# A minibinder against an ECF sigma factor from Caldicellulosiruptor

The binder covers a largely helical surface of the RNA polymerase sigma-24 subunit (ECF subfamily) from Caldicellulosiruptor. Aromatic and other nonpolar side chains lie here among lysines and acidic residues, and the binder, a 76-residue miniprotein, meets them mainly with its β-strands.

Target sequence: MDERELVERAKKDKKYFGILYEMYFEKIYTYIYYRTFNHPITEDLTSETFMKVLKSLDKFKWKDGGSFSAWIFRIAQNVVNDYYRYKKDFVDIEKISDTSWFKNPEEILLDKVDKDIIKIALKKLTKDQQEVVILRYGANMKFHEIAKVKNKSDVAVRALFFRAMHSLKEMLLKEVHESE

Starting binder sequence: MERLVVQVDDERLVVEADDRERTYEIERGLLKIQKADENVYMIELVGQGHFLVFRDGDRFSTIEVGTKHTLRVRPA

Predicted structure:
Amino acid sequence: MDERELVERAKKDKKYFGILYEMYFEKIYTYIYYRTFNHPITEDLTSETFMKVLKSLDKFKWKDGGSFSAWIFRIAQNVVNDYYRYKKDFVDIEKISDTSWFKNPEEILLDKVDKDIIKIALKKLTKDQQEVVILRYGANMKFHEIAKVKNKSDVAVRALFFRAMHSLKEMLLKEVHESE
Amino acid sequence: MERLVVQVDDERLVVEADDRERTYEIERGLLKIQKADENVYMIELVGQGHFLVFRDGDRFSTIEVGTKHTLRVRPA
Repeated sequence: MDERELVERAKKDKKYFGILYEMYFEKIYTYIYYRTFNHPITEDLTSETFMKVLKSLDKFKWKDGGSFSAWIFRIAQNVVNDYYRYKKDFVDIEKISDTSWFKNPEEILLDKVDKDIIKIALKKLTKDQQEVVILRYGANMKFHEIAKVKNKSDVAVRALFFRAMHSLKEMLLKEVHESE
Repeated sequence: MERLVVQVDDERLVVEADDRERTYEIERGLLKIQKADENVYMIELVGQGHFLVFRDGDRFSTIEVGTKHTLRVRPA
């Protein structure tokens, strides 16, 4: 059963949503983790994302080469953006617990690099550069899919990614040398 | 207010499920439950797994992600 047929069936029978949930859970989790670097927050925002996907599934349309992947990730992006917009009202909960039930996402990006160095380097990128890198590298999205999520041309997304990777390489090499 | 019996492995508890997220302390940690839609529930064993639950009358079926735990649900 291809993705288009699965999505259309899930609109009519919510048990098919379970298959979509399994297909996208790890990708959404990984995207949100590299936006937050906090597993408890990531768990909450991942659940919120899928709640919104379920409630909005009937509204998704395939027109103009629509991509279900791009649509789901746009919802995840909005959930994360909303979280940061309201963060001023919350206590920092990073101290509570950082328990992971998935393999450590750092194994996806690099062999053994200090988590704090990666976080700092990503934060120094522009927001667009950061999001493109996270979608490409963390969520394994193709550039044309990222273009749909970001509402940019494929050429623009590739340019953002290339500049971002160049900047990250410089910052990570400098930080590693200086921390020793 | 819908009441359910949730069993995580060998531990059982009665929970209330509506459109608000509710949290319960159990021996294994924190259990969160929220009703996502008519007959659909999202359950999280914090840091230990995520569960999507479907209800059909008195029967429940569960999809488990990222966990070694089992979760079973029945009406209270």

All structures and outcomes here come from a predictive model, and real binding may differ.

At the start, binder Q34, A36, V40 and M42 cover the region around target F50, M51 and L54. Binder H50, L52, F54, I63 and V65 lie along the target stretch from K14 to F25. Each mutant is made from the parent, the best design so far, and compared with it. Substitutions are always in the binder.

## 1. A36M + I63Y

Binder A36 rests on target M51, and binder I63 on target G18 and E22. The mutant is predicted to destabilize the complex and is set aside. No reliable pose emerges, so the new contacts are unknown. Both side chains grow, which suggests crowding, but either could be responsible.

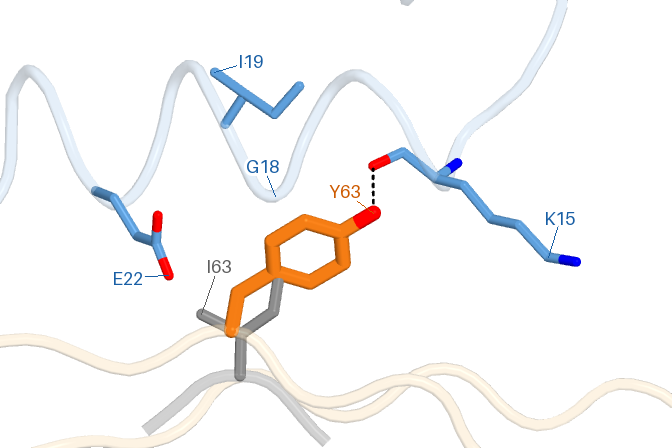
I63Y is shown near target K15, G18, I19 and E22, with the old side chain gray, the new one orange and target residues blue. The close-ups each come from a single predicted structure, whose polar contacts are dashed; the text counts only contacts that most of the models share.

## 2. K32E + H50K

Binder K32 forms a salt bridge with target D44, while binder H50 contacts target F25 and E43. This pair ranks worse than the parent, and the binder's placement becomes uncertain. Glutamate may be repelled by the acid that attracted lysine, and a flexible lysine may be a poor replacement for the histidine ring.

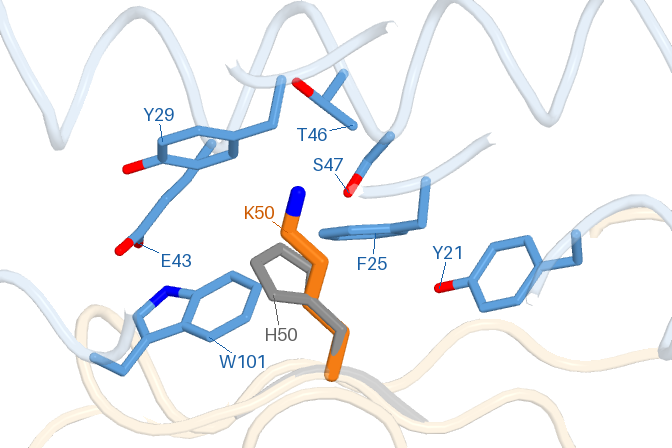
H50K, laid onto the parent's pose, is shown near target Y21, F25, E43 and S47.

## 3. V40Q

Binder V40, on strand 5, lies against target K14 and L54. Glutamine here is expected to reduce affinity. The model cannot dock the mutant with confidence, but a compact nonpolar group plausibly suits the leucine and the lysine's hydrocarbon stem better than a longer, polar amide does.

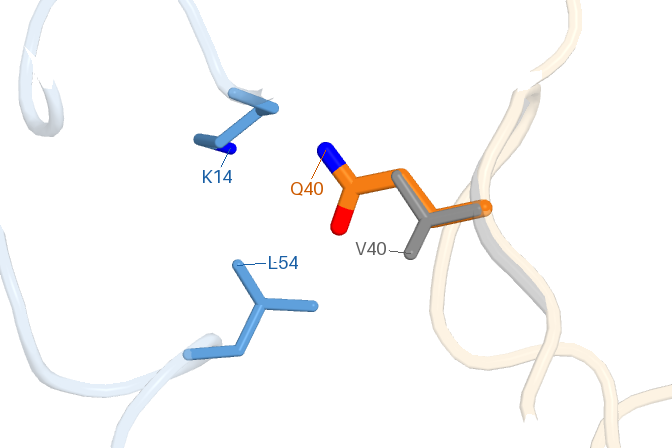
V40Q, superimposed on the parent's pose, appears with target K14 and L54.

## 4. I63V

On strand 7, binder I63 touches target G18 and E22. Shortening it is predicted to be beneficial, and I63V is carried forward. Valine keeps the contact with target E22 and gives up the one with G18. The strand may sit more comfortably against the helix with less bulk here, which would also fit the earlier tyrosine mutant.

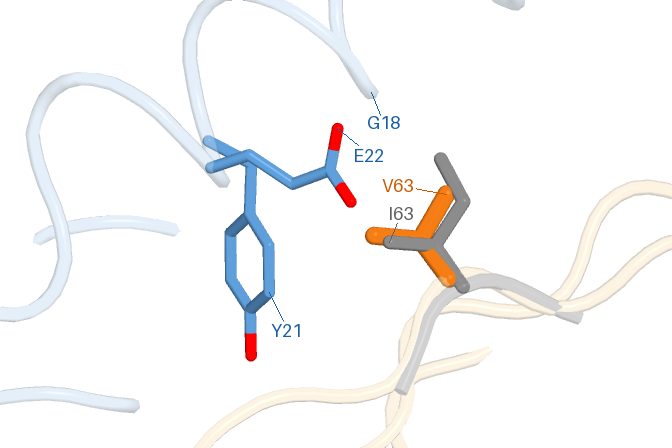
I63V is shown beside target G18, Y21 and E22.

## 5. E44R + V65A

Binder E44 sits close to the like charges of target E43 and D44, and binder V65 contacts target Y21 and F25. Together the substitutions are predicted to stabilize the complex, and both join the parent.

Binder R44 forms a salt bridge with target D44 and touches target S47, while the alanine still meets the same aromatic rings. The pose shifts, and binder K32 loses its own bridge to target D44. Turning repulsion into attraction is a likely source of the gain, although the smaller residue at position 65 may contribute.

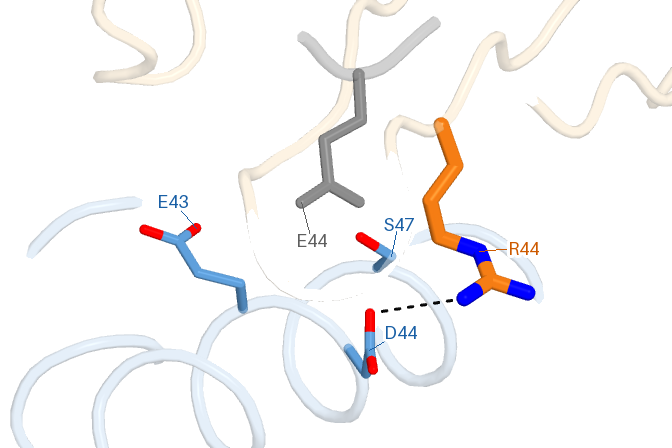
E44R is shown with target E43, D44 and S47.

## 6. G49N + A65L

Binder G49 only grazes target E43 and S47, and binder A65 lies on target Y21 and F25. The combination is predicted to diminish binding. Asparagine finds no lasting partner, and leucine reaches the same rings as alanine. The binder moves, gaining a salt bridge from its R44 to target E43 but losing some packing on target K14, S47 and L54. Added bulk at either position may displace the sheet.

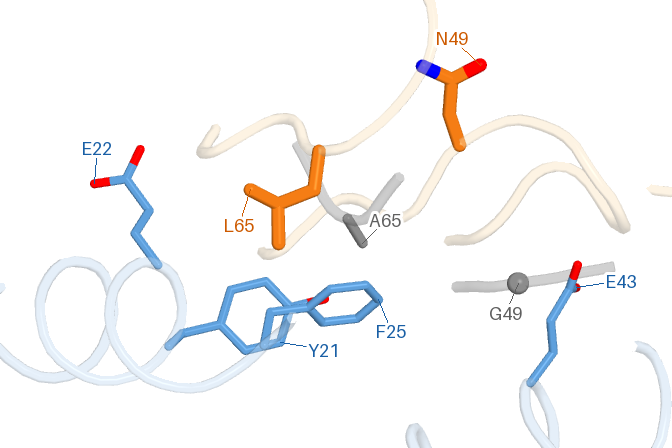
A65L and G49N are shown with target Y21, E22, F25 and E43.

## 7. G49S + H50V

Next to the marginal contact made by binder G49, binder H50 now hydrogen-bonds to target Y21 and S47 and also touches target T46. The mutant ranks far worse. In a shifted pose, serine just brushes target E43 and valine leans on target F25. Valine's side chain cannot form hydrogen bonds, which may explain the loss, though the serine's share is unresolved.

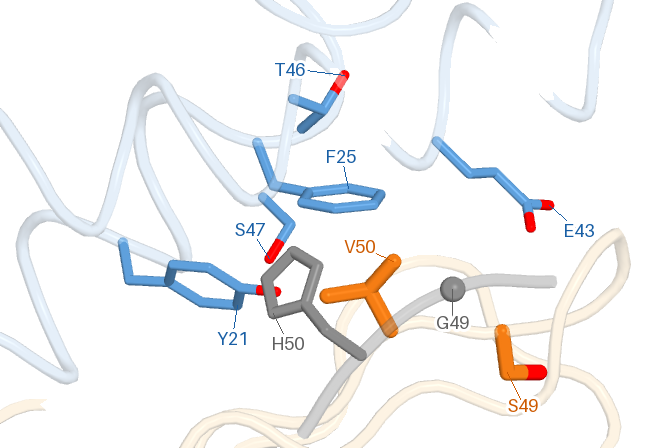
H50V and G49S appear with target Y21, F25, E43, T46 and S47.

## 8. H50N + L52I

Binder H50 engages target Y21, T46 and S47, and binder L52, also on strand 6, covers target F17 and Y21. These substitutions are expected to reduce affinity sharply. Isoleucine retains leucine's partners, whereas asparagine contacts only target F25. Polarity alone thus seems not to reproduce histidine's interactions, although the different branching of isoleucine could also be costly.

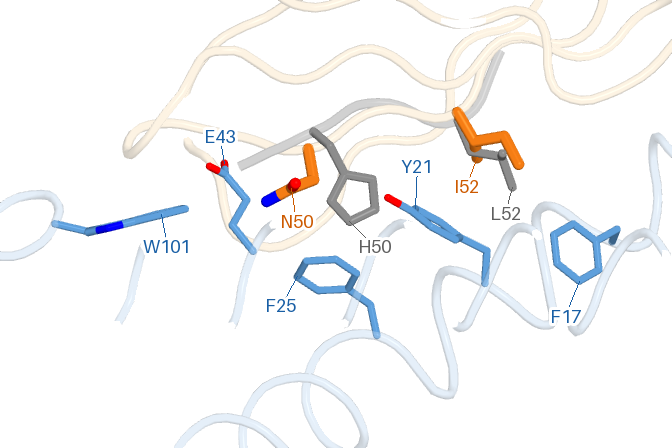
H50N and L52I are shown near target F17, Y21, F25 and E43, with the parent laid onto the mutant's pose.

## 9. V46D + G66R

Both positions lie in binder loops, V46 scarcely reaching target D44 and G66 scarcely reaching target F25. The pair is predicted to boost binding, and this mutant becomes the parent.

Binder R66 lies against target F25, E26, Y29 and F102, forms salt bridges with target E26 and E107, and donates a hydrogen bond to the backbone of target F102. Arginine suits such a site because its stem and flat head can rest on rings while its charge pairs with acids. Binder D46 only skims target W101. The pose also adjusts, bringing binder H50 into a hydrogen bond with target E43. The contacts point toward the arginine, but neither substitution is tested alone.

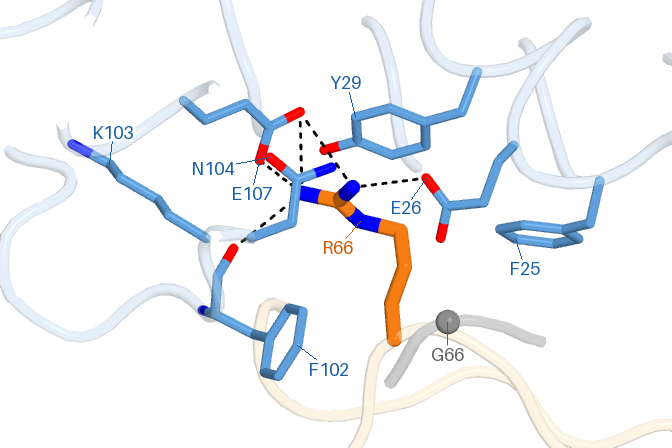
G66R is shown among target F25, E26, Y29, F102 and E107.

## 10. M42R + R44I

Binder M42 covers target F50 and M51, and binder R44 pairs with target D44. The exchange is predicted to be strongly deleterious. The binder shifts, the new arginine hardly reaches target S47 and M51, and isoleucine holds no consistent contact. Each site probably receives unsuitable chemistry, with a charge offered to a nonpolar patch and a hydrocarbon to an acid.

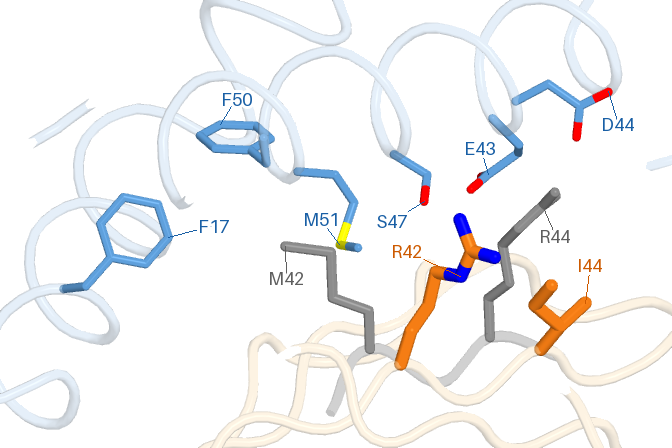
M42R and R44I are shown with target D44, S47, F50 and M51.

## 11. G47R + H50V

Binder G47 shares a backbone hydrogen bond with target F102, while binder H50 touches target F25 and hydrogen-bonds to target E43. Replacing them is predicted to destabilize the complex severely, and no dependable binding mode is found. Arginine may disturb a loop shape that glycine permits, and valine again lacks histidine's polar ring.

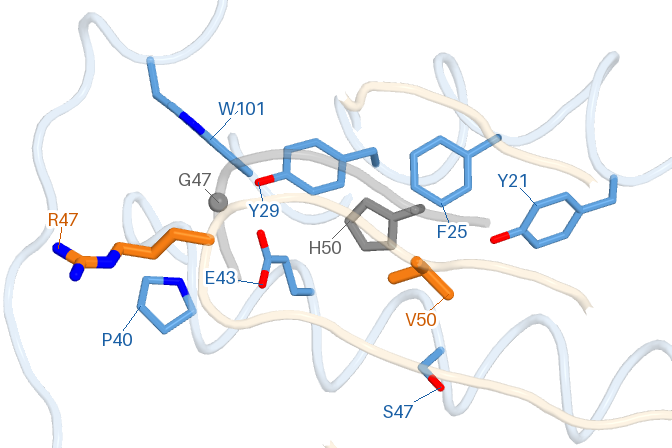
H50V and G47R appear near target Y21, F25, P40, E43 and W101.

## 12. A65Y

Binder A65 sits against target F25. With tyrosine in its place, the design ranks far worse. The new ring contacts target F25 and E26 and hydrogen-bonds to the latter, while binder R66 loses its packing on that glutamate. Tyrosine may intrude on its neighbour's site, though the contacts alone do not explain so large a penalty.

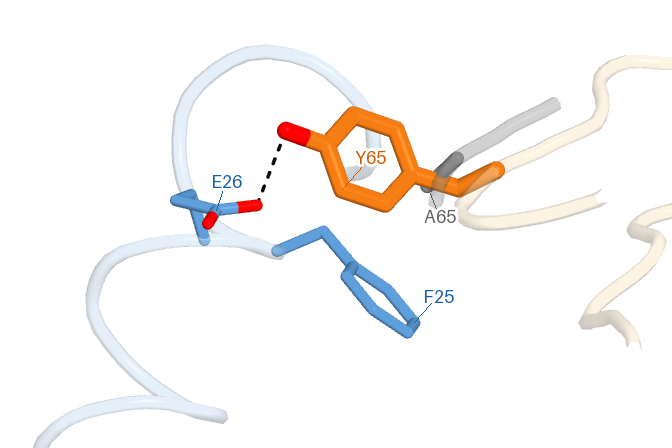
A65Y is shown beside target F25 and E26.

## 13. L52K + A65Q

Binder L52 rests on target F17 and Y21, and binder A65 on target F25. The mutant is predicted to diminish binding greatly. Its pose is too uncertain to interpret. Burying a lysine charge in place of leucine is a plausible cost, as is extra bulk at position 65.

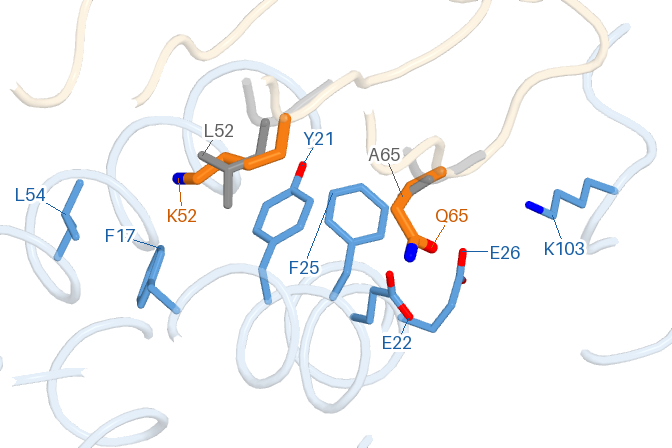
L52K and A65Q are shown with target F17, Y21, E22, F25 and E26.

## 14. V63T + R66E

Binder V63 contacts target E22, and binder R66 bridges to target E26 and E107 amid aromatic rings. This pair is expected to reduce affinity substantially. Threonine touches target G18, Y21 and E22, but glutamate keeps only target F25, and binder H50 loses its hydrogen bond to target E43. Charge reversal at an acidic site is the likelier cause, though threonine's hydroxyl may add to it.

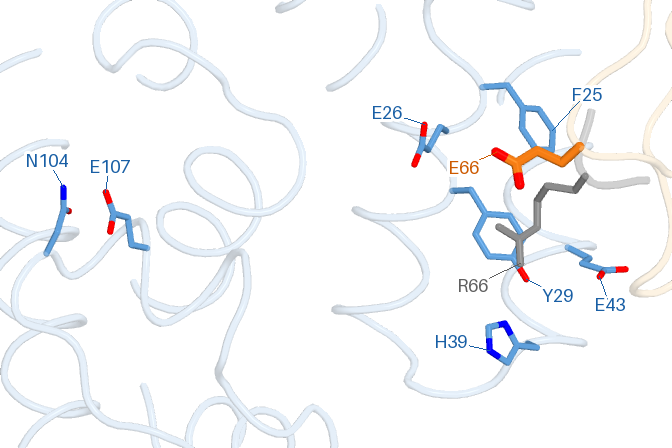
R66E is shown near target F25, E26, Y29 and E107.

## 15. M42G + R66M

Binder M42 lies on target F50 and M51, while binder R66 combines aromatic packing with salt bridges and a hydrogen bond. The double substitution is predicted to be highly deleterious. Methionine at 66 still touches target F25, E26, Y29 and F102 but makes none of arginine's polar bonds, and glycine barely reaches target M51. Lost charge pairing, lost nonpolar contact or both could account for the result.

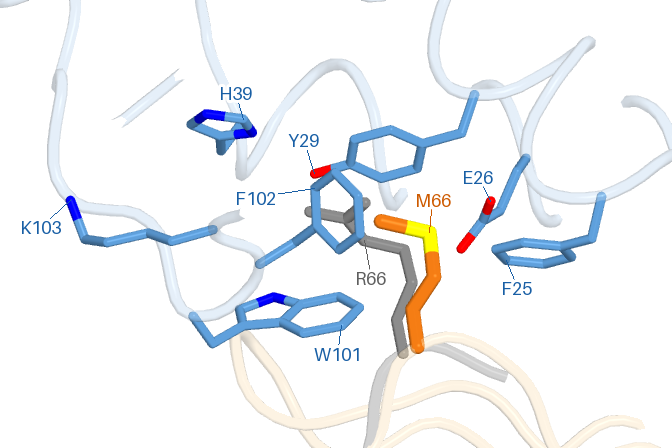
R66M appears among target F25, E26, Y29 and F102.

## 16. M42F

Binder M42, which contacts target F50 and M51, is now changed alone. The substitution is predicted to be about neutral, and the parent keeps methionine. Phenylalanine holds the same partners and extends to target L54. The patch apparently accepts either large nonpolar side chain, with no evident reward for the extra reach.

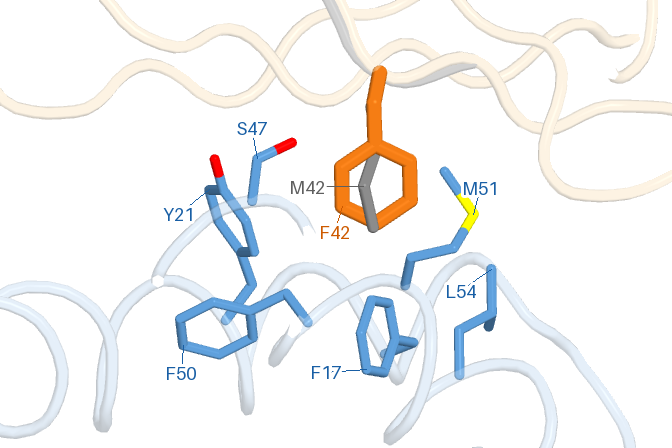
M42F is shown with target F17, F50, M51 and L54.

## 17. R44E + R66G

Binder R44 pairs with target D44, and binder R66 with target E26 and E107. The mutant ranks far worse than the parent and cannot be placed reliably on the target. Both positions revert to their starting residues, probably restoring the repulsion at one site and emptying the other.

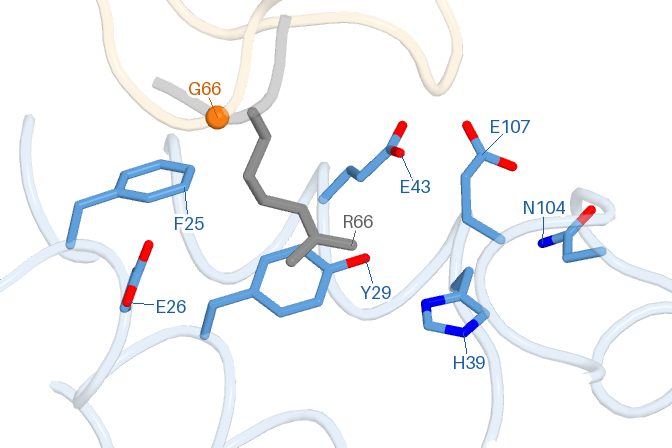
R66G is shown near target F25, E26, Y29 and E107.

## The final design and what the target favors

The best design is mutant 9, which carries E44R + V46D + I63V + V65A + G66R. It ranks far better than the start, and its interface is predicted with confidence.

Final binder sequence: MERLVVQVDDERLVVEADDRERTYEIERGLLKIQKADENVYMIRLDGQGHFLVFRDGDRFSTVEARTKHTLRVRPA

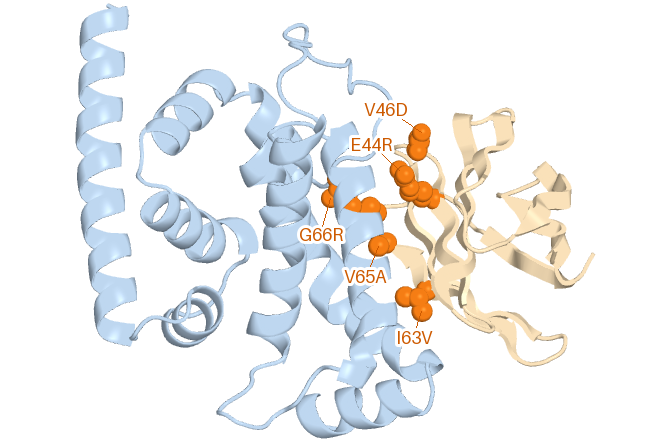
The whole final complex is shown with the target pale blue, the binder pale orange and the side chains that differ from the start as orange spheres.

The predictions favor a nonpolar sheet face, with binder V40 against target K14 and L54, methionine or phenylalanine at 42 over target F50 and M51, and binder L52 on target F17 and Y21. They also favor arginine opposite the target's acids, at binder position 44 for target D44 and at 66 for target E26 and E107 and the nearby rings. Histidine at 50 and glycine at 47 appear worth keeping for their hydrogen bonds, although the evidence for these, for L52 and for the arginines comes from paired substitutions.

Where strand 7 meets the target, the predictions prefer small side chains, valine at 63 and alanine at 65. They disfavor bulk at those positions, polar or charged groups at 40, 42 and 52, and acidic residues at 44 and 66.